The surface this binder covers is mostly one long loop of the target, running from charged residues through a pair of phenylalanines into a methionine-rich stretch, with a shorter loop alongside. The target is a BsuPI-related putative proteinase inhibitor from Alkaliphilus, or possibly one domain of it.

Target sequence: MKLVGGYEKESNGIEINFQLENMLNNSVSLTFPSGQQYEIYIVNDGGEEVYRYSEDRFFTMAMMMKQLEPGERLSWKEVWNYTNKAGQKLTNGQYKVYVELKAMADDPGIVSRSNLQLTLELNI

Starting minibinder, 66 residues: QREKTVVIAYKPDDDDGDDDDDGDYEIEEFRVPASVMKRHGFDFSESRRLNRRLARLIRRILRELQ

Co-folded model of the target and the binder:
């Protein structure tokens, strides 16, 4: 089981699509300890973080459990508008997009932390 | 006007005593002006049973502002 995804460039940003599919032959249980199901942060080639999904968001406390049967998939999408944290529109450069599910697997021997992480390379 | 995004996870049809692990949560997002957040003092630390009422309250407040 592995978090996978990509992005589609649009005129004013990108649409990031990511999915988790249970490729195993047994059910997998995931626990999300809050309303935050994932984190996305974007870093430029100088190591500066220009975007973080959670930065201006409040999430309610909710222990959400998801059980994935073999072949089941969870899917998400988010948009980044090419704007840094100061509100400036970015027009060129190399970036890395880090996506992490904010979930804990009930059996860490079956699902590791790296299975819930995804890195994408983006050139604007 | 600075805004915060409030992300509320709740079960949409929450009859009494049947809000445990049926697995289907709704996620609803609201863009709330920071001044409204301060004025109303919303509590996001509580159980998921109250989150549906919080979503309704926020929706009503935002409707009345616009």
């Amino acid at each position: 089981m592995k978090l996978v995804g990509g992005y589609e460039k649009e005129s004013n940003g990108i649409e990031i699509n990511f999915q988790l599919e249970n490729m195993l032959n047994n059910s997998v249980s995931l626990t999300f300890p809050s309303g935050q199901q994932y984190e996305i942060y974007i870093v430029n080639d100088g190591g500066e973080e220009v975007y973080r999904y959670s930065e201006d968001r409040f999430f309610t406390m909710a222990m959400m459990m998801k059980q994935l049967e073999p072949g089941e998939r969870l899917s998400w999408k988010e948009v980044w508008n090419y704007t840094n944290k100061a509100g400036q529109k970015l027009t060129n450069g190399q970036y890395k997009v880090y996506v992490e599910l904010k979930a804990m697997a009930d059996d860490p021997g079956i699902v590791s932390r790296s299975n819930l992480q995804l890195t994408l390379e983006l050139n604007i | 006007q600075r805004e915060k995004t409030v992300v509320i996870a709740y079960k949409p049809d929450d009859d009494d005593g049947d809000d445990d692990d049926d697995g289907d949560y709704e996620i609803e997002e609201f863009r709330v002006p920071a001044s409204v957040m301060k004025r109303h003092g919303f509590d996001f630390s509580e159980s998921r049973r109250l989150n549906r009422r919080l979503a309704r309250l926020i929706r009503r407040i935002l409707r009345e502002l616009q």

Every structure and effect described here is predicted, and none comes from a binding measurement. Each mutant is built on, and compared with, the reference: the best design up to that point, initially the starting sequence.

## Position 19

Problem: The starting design has no reliable modelled placement on the target, so its residues have no contacts to describe. What does the binder loop edit Asp19→Glu do?

Solution: The predicted effect is neutral, and the reference stays. Glu19 finds no lasting partner on the target, so an extra methylene with the same charge probably matters little.

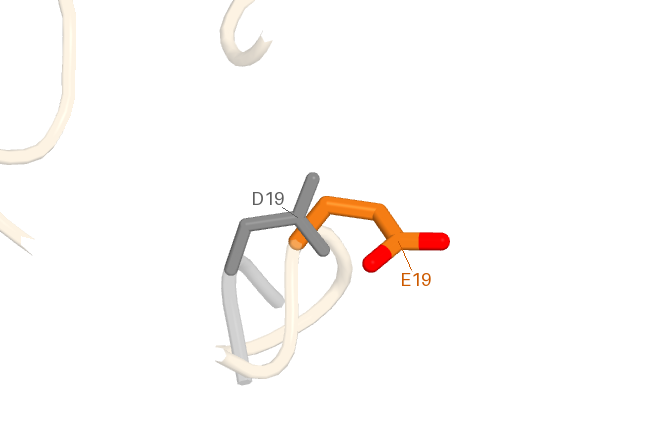
Asp19→Glu, with no target residue near enough to draw; close-ups show old side chains in gray, new ones in orange and target residues in blue. In every panel, a dashed line is a polar contact in that particular model; a bond that most other predictions lack is treated as absent in the text.

## Positions 6, 24, 44 and 45

Problem: How does Val6→Thr + Asp24→Asn + Phe44→Met + Ser45→Asp fare? Val6 is in the binder's first strand and the others are in loops, all without defined contacts.

Solution: The calculation disfavors it, and the edits are dropped. The placement remains uncertain, so contacts cannot explain the loss or single out an edit.

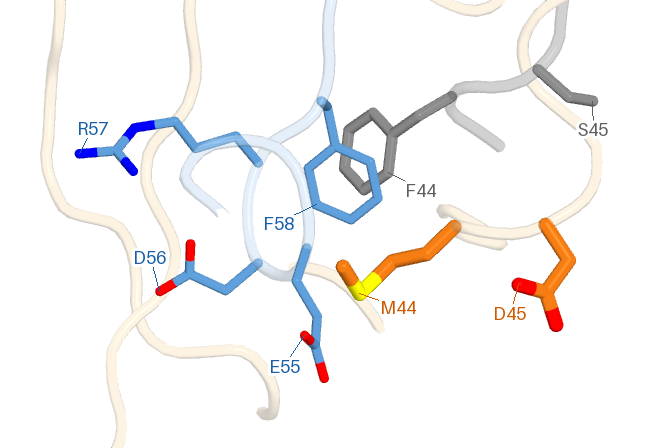
Phe44→Met + Ser45→Asp with target Glu55 to Phe58, the old binder overlaid on the new pose.

## Position 49

Problem: Binder Arg49 is a loop residue with no established partner. What follows from Arg49→Phe, which trades a charge for an aromatic ring?

Solution: The prediction hardly moves, and the reference is unchanged. The ring alone does not settle the binder onto the target.

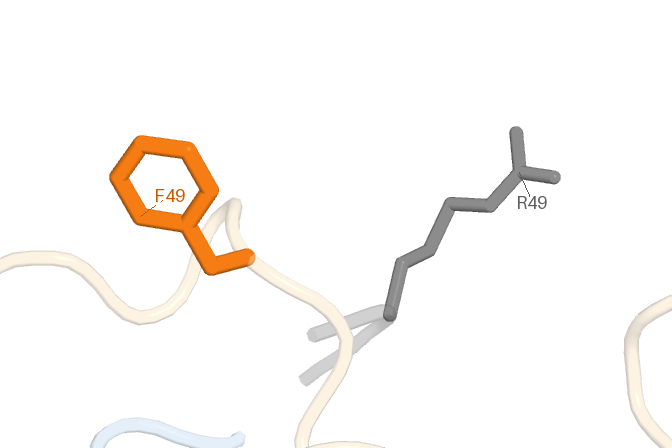
Arg49→Phe, the old binder overlaid on the new pose, with no target residue in range.

## Positions 4, 34, 39 and 46

Problem: What about Lys4→Leu + Ala34→Glu + Arg39→Asn + Glu46→Arg? These span the binder's first strand, first helix and a loop, none with assignable contacts.

Solution: Their combined predicted effect is neutral, so none is kept. No dependable pose emerges, and the edits could be individually silent or cancel out.

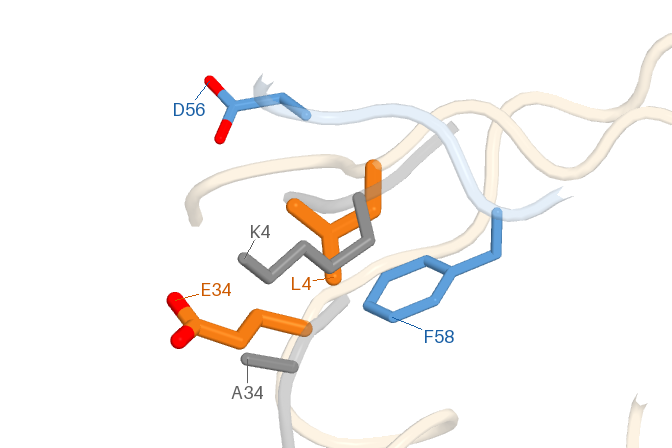
Lys4→Leu + Ala34→Glu with target Asp56 and Phe58.

## Position 7

Problem: Val7, in the binder's first strand, has no defined contact. How does the much bulkier Val7→Trp compare?

Solution: Its predicted effect is negative, and valine stays. The indole may be hard to accommodate, but without a trustworthy pose that is a guess.

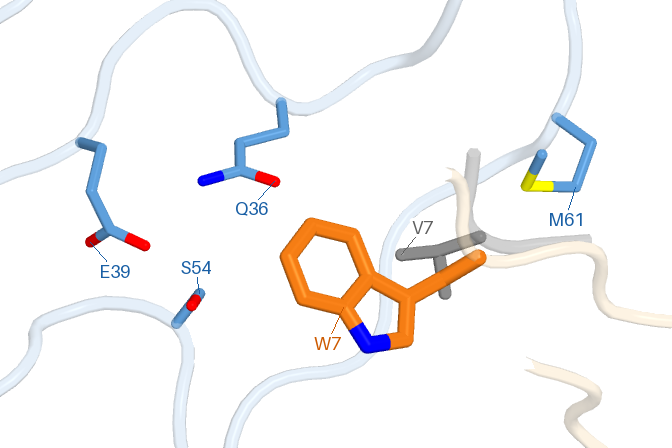
Val7→Trp with target Gln36, Glu39, Ser54 and Met61, the old binder overlaid on the new pose.

## Position 21

Problem: Asp21→Asn removes one charge from the binder's acidic loop, at a residue with no known partner. Does it matter?

Solution: The calculation is indifferent, and the edit is left behind. The binder's position on the target is still unresolved.

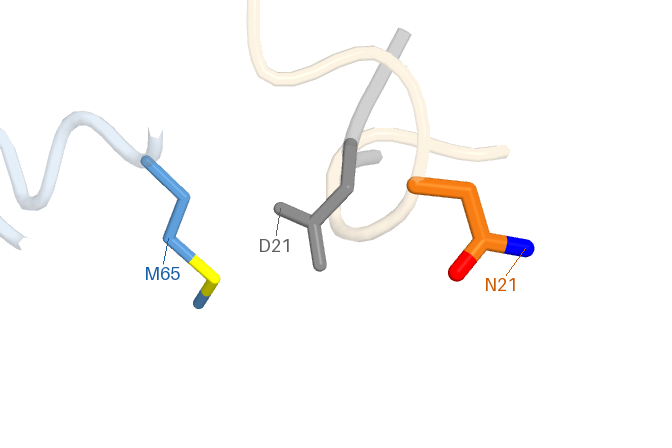
Asp21→Asn with target Met65.

## Positions 4, 7, 46 and 49

Problem: What happens with Lys4→Ile + Val7→Gln + Glu46→Lys + Arg49→Phe? Two edits fall in the binder's first strand and two in a loop, all replacing residues without defined contacts.

Solution: This mutant is favored by the calculation and becomes the reference, with all four edits carried forward. A defined interface appears. Binder Ile4 rests against target Asp56 and Phe58. Binder Gln7 lies along target Gly35 and Phe59, and its side chain hydrogen-bonds to the Gly35 backbone. Its own backbone bonds with target Phe58 and Thr60, much as one strand pairs with another.

Binder Phe49 nestles against target Ser34, Phe59 and Met61, a largely nonpolar patch suited to a ring, while Lys46 makes no lasting contact. Since Phe49 alone changed little, the gain seems to need at least one other edit, but none can take sole credit.

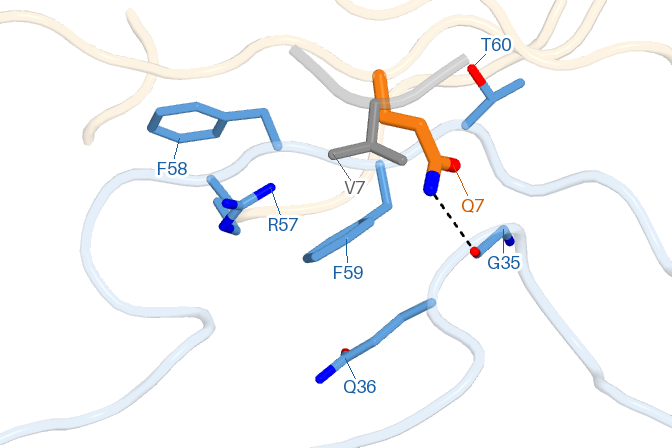
Val7→Gln with target Gly35, Gln36 and Arg57 to Thr60.

## Position 2

Problem: Binder Arg2, just ahead of the first strand, forms a salt bridge with target Asp56. What is the effect of Arg2→Gln?

Solution: The predicted effect is negative, so arginine remains. Gln2 only grazes Asp56. A shorter, neutral amide cannot form the ion pair, which likely accounts for the loss.

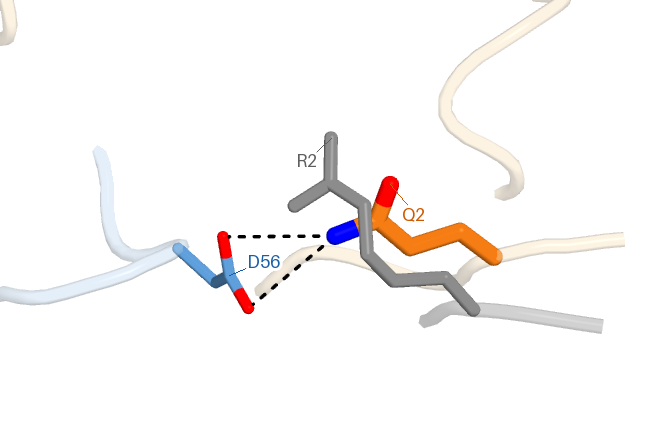
Arg2→Gln with target Asp56.

## Position 50

Problem: Binder Leu50, in a loop, leans on target Phe59 and makes backbone hydrogen bonds with Phe59 and Met61. How does Leu50→Arg fare?

Solution: It is strongly disfavored by the calculation and discarded. The binder no longer has a reliable placement. Arginine could in principle make the same backbone bonds, so the likelier trouble is a charge where leucine covered an aromatic ring.

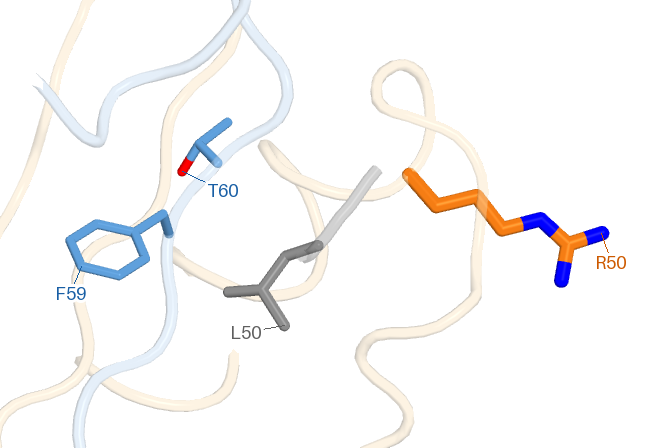
Leu50→Arg with target Phe59 and Thr60, the mutant overlaid on the earlier pose.

## Positions 3, 27, 29 and 50

Problem: What comes of Glu3→Gln + Ile27→Val + Glu29→Arg + Leu50→Tyr? Binder Glu3 brushes target Asp56, and Leu50 holds Phe59 and Met61 as before. In the binder's second strand, Ile27 contacts target Met64 and Glu29 forms a salt bridge with Arg57.

Solution: The predicted effect is strongly negative, and the reference stands. The pose becomes uncertain. Arg29 could repel target Arg57, valine has less reach toward Met64, and tyrosine is larger and more polar than leucine, but these possible causes cannot be separated.

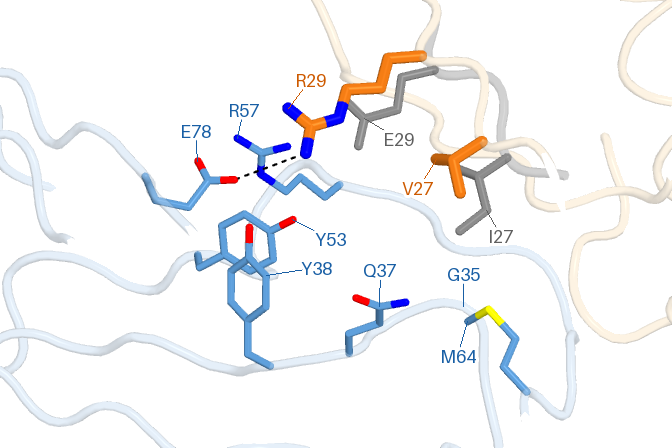
Glu29→Arg + Ile27→Val with target residues including Tyr53, Arg57 and Met64.

## Positions 29, 44, 49 and 52

Problem: Does Glu29→Asp + Phe44→Trp + Phe49→Trp + Arg52→Lys change the picture? Binder Glu29 pairs with target Arg57, loop residue Phe44 meets Phe58, and Phe49 meets Ser34, Phe59 and Met61. Arg52, in the binder's second helix, skims Thr60 and Met61.

Solution: The calculation disfavors the set, which is not kept. No dependable pose remains. Each edit preserves chemical class while altering size, so fit may be the issue: aspartate could fall short of Arg57, or the tryptophans could crowd their sites.

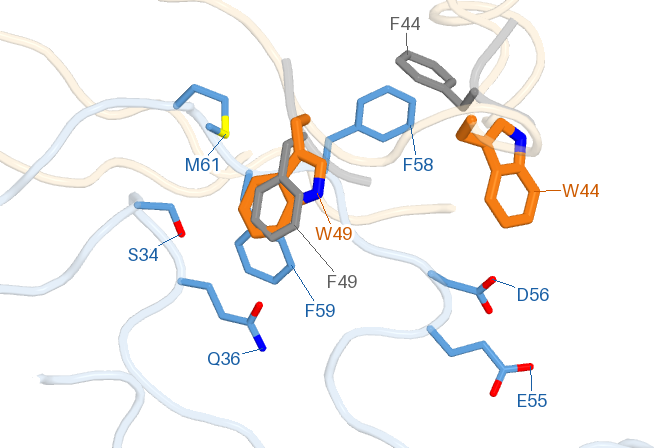
Phe49→Trp + Phe44→Trp with target residues including Ser34, Phe58, Phe59 and Met61.

## Position 4

Problem: Binder Ile4 sits against target Asp56 and Phe58. What does Ile4→Tyr do there?

Solution: The predicted effect is neutral, and isoleucine is retained. Tyr4 touches the same two residues, although binder Leu50 loses its side-chain contact with target Phe59. Position 4 apparently has room for a large ring, without any net benefit.

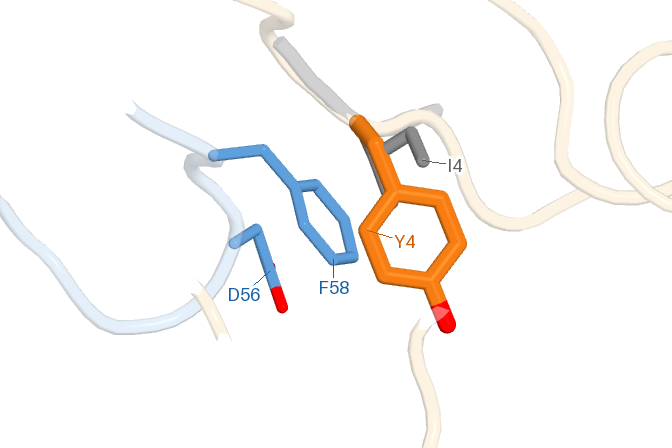
Ile4→Tyr with target Asp56 and Phe58.

## Position 28

Problem: Glu28, in the binder's second strand, has no persistent contact with the target. What does the charge reversal Glu28→Arg bring?

Solution: The calculation favors it by a large margin, making this mutant the reference. Arg28 has no persistent target contact either, but the interface rearranges around target Thr60. Binder Gln7 and Ile27 now press against it, and the Gln7 side chain hydrogen-bonds to its backbone. Meanwhile, the backbones of binder Gln7 and Ala9 lose their bonds to it.

The effect seems indirect. Breaking up a run of glutamates may ease repulsion within the binder and steady its strands, though the contacts do not establish this.

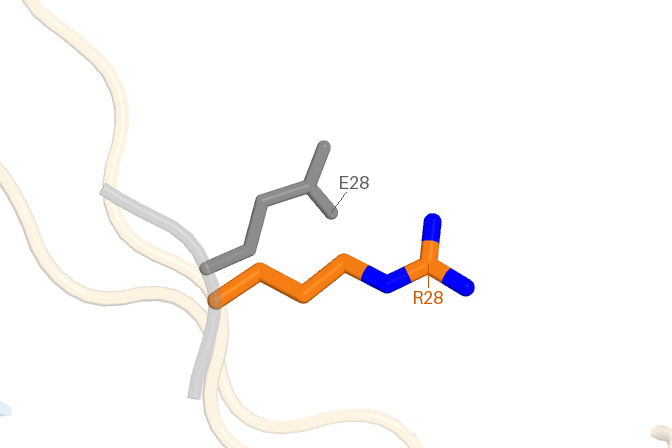
Glu28→Arg, with no target residue near enough to draw.

## Position 6

Problem: Val6, in the binder's first strand, makes only glancing contact with target Phe58. How is Val6→Glu received?

Solution: The predicted effect is strongly negative, so valine stays. The binder loses its defined placement, which so light a contact hardly explains. Valine suits strands and may help hold this one within the binder's fold, a role a charged glutamate would fill poorly.

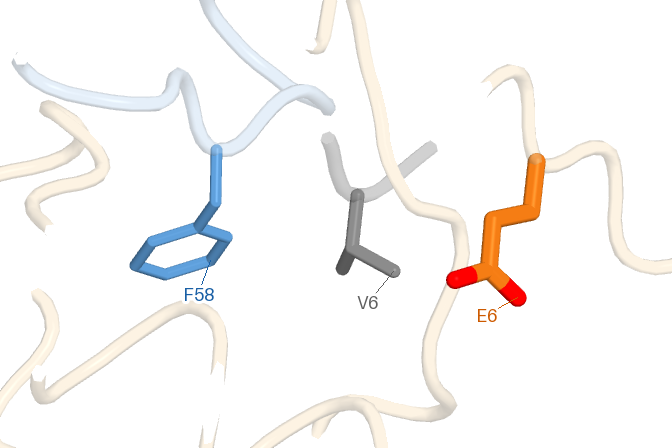
Val6→Glu with target Phe58, the mutant overlaid on the earlier pose.

## Positions 20, 25, 50 and 51

Problem: What results from the binder loop edits Asp20→Gln + Tyr25→Phe + Leu50→Arg + Asn51→Glu? Asp20 has no regular partner, and Asn51 brushes target Met61. Tyr25 lies on target Ala62 and Met64 and hydrogen-bonds to the Met63 backbone. Leu50 now covers target Phe58 and Phe59, with a backbone bond to the latter.

Solution: This mutant is heavily disfavored by the calculation and set aside. The pose shifts: Phe25, lacking the hydroxyl, keeps only Ala62, while Gln20 and Arg50 make no lasting contact. Binder Gln7 loses its bond to target Gly35 but regains a backbone bond with Thr60, and binder Ile27 and Met37 part from target Thr60 and Phe58, respectively.

Glu51 gains hydrogen bonds to Thr60 and the Met61 backbone, evidently too little to compensate. Arg50 is a plausible cause, given its earlier result alone, but the other edits may contribute.

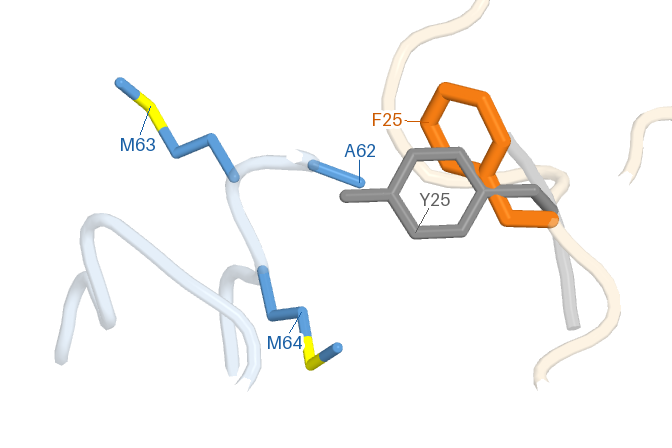
Tyr25→Phe with target Ala62, Met63 and Met64.

## Positions 2, 6, 7 and 25

Problem: Where does Arg2→Asn + Val6→Tyr + Gln7→Asn + Tyr25→Trp lead? Binder Arg2 pairs with target Asp56, Val6 skims Phe58, and Tyr25 engages Ala62 to Met64. Binder Gln7 contacts target Phe59, bridges the Gly35 and Thr60 backbones, and pairs its own backbone with Phe58.

Solution: To a large negative predicted effect, leaving the reference in place. No reliable pose survives. Asn2 cannot form the salt bridge, Asn7 has a shorter reach, and both new rings add bulk; any of these could be responsible.

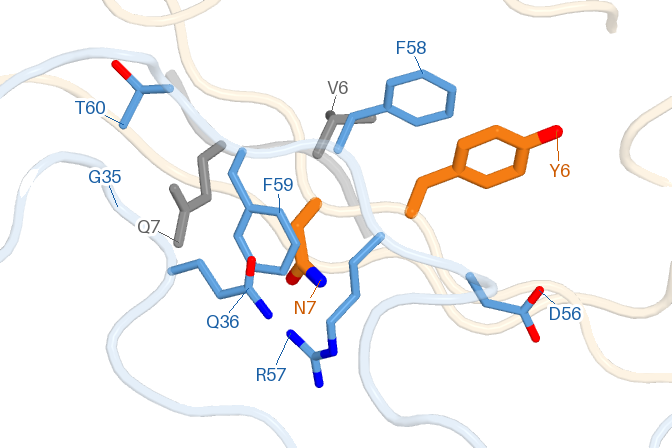
Gln7→Asn + Val6→Tyr with target Gly35, Gln36 and Asp56 to Thr60, the mutant overlaid on the earlier pose.

## Position 7, a sulfur side chain

Problem: Binder Gln7 lies against target Gly35, Phe59 and Thr60, its amide bonded to the Gly35 and Thr60 backbones. What does the similarly sized Gln7→Met do?

Solution: The calculation strongly disfavors it, and glutamine is kept. The placement becomes unreliable. Methionine offers comparable length without an amide, which suggests this site needs hydrogen bonding as well as filling.

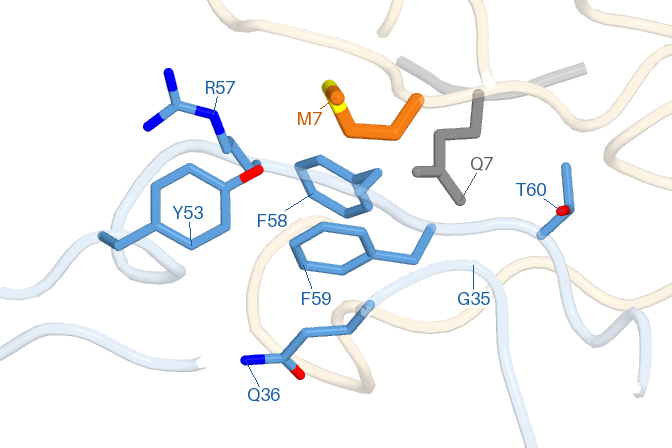
Gln7→Met with target residues including Gly35, Phe59 and Thr60.

## Position 4, an imidazole

Problem: Binder Ile4 contacts target Asp56 and Phe58 from the first strand. How does Ile4→His compare?

Solution: Its predicted effect is sharply negative, and it is not adopted. The defined pose disappears. Tyrosine was tolerated in an earlier reference, so a ring as such is unlikely to be the problem. The smaller, more polar histidine may offer Phe58 too little nonpolar surface.

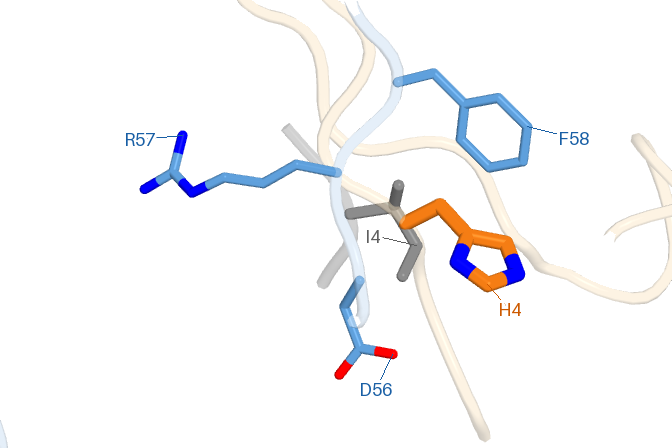
Ile4→His with target Asp56, Arg57 and Phe58.

## Position 54

Problem: Leu54, in the binder's second helix, has no consistent target contact. What does Leu54→Arg produce?

Solution: The predicted effect is positive, and the edit enters the reference. Binder Arg54 just reaches target Phe58. Elsewhere, binder Arg48 gains contact with target Glu55, while binder Met37 loses Phe58. These small changes do not clearly explain the gain, though added positive charge may suit the nearby target Glu55 and Asp56.

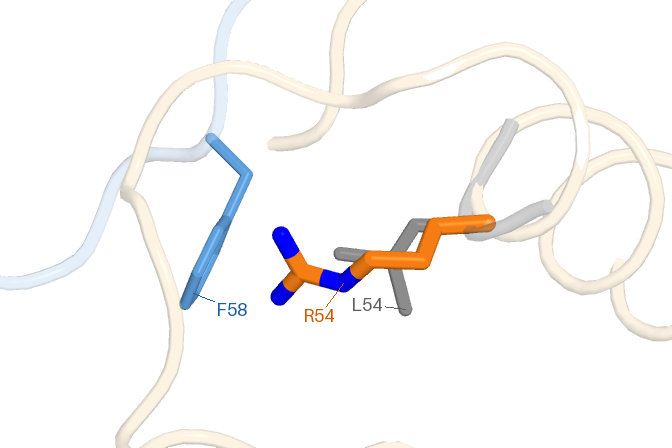
Leu54→Arg with target Phe58.

## What the target asks of a binder

The best design overall carries Lys4→Ile + Val7→Gln + Glu28→Arg + Glu46→Lys + Arg49→Phe + Leu54→Arg. The calculation favors it greatly over the start and models its interface with confidence.

Final sequence: QREITVQIAYKPDDDDGDDDDDGDYEIREFRVPASVMKRHGFDFSKSRFLNRRRARLIRRILRELQ

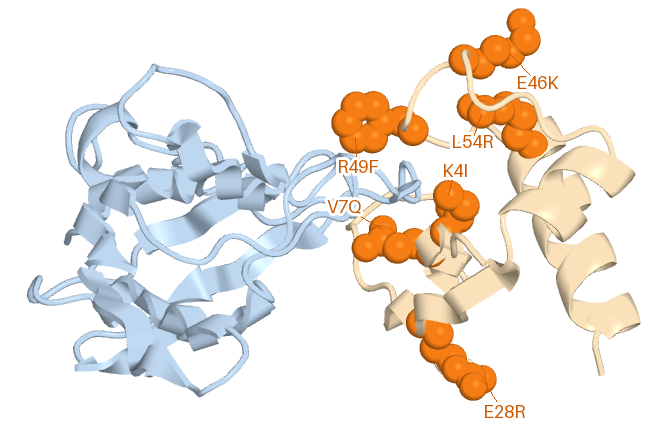
The final complex, with the target in pale blue, the binder in pale orange and side chains that differ from the start as orange spheres.

The predictions favor a binder that pairs its backbone with the target's long loop. Binder Thr5 bonds this way with target Asp56 and Phe58, Gln7 with Phe58, and Arg48 and Leu50 with Phe59. At position 7 they favor glutamine, whose amide bridges the target's Gly35 and Thr60 backbones.

Nonpolar side chains cover the two phenylalanines: binder Ile4, Phe42, Phe44 and Leu50 meet target Phe58, while Phe49 and Leu50 meet Phe59. Binder Ala9, Tyr25 and Ile27 extend the cover across target Thr60, Ala62 and Met64. Complementary charges flank this center, with binder Arg2 facing target Asp56 and Glu29 facing Arg57. Arginine is also favored at binder positions 28 and 54, despite little or no direct contact.

The predictions advise against a charge in place of binder Val6 or Leu50, histidine at 4, methionine or tryptophan at 7, and loss of the positive charge at 2. Evidence against changing positions 25, 27, 29 and 44 is weaker, because those edits were only made in groups.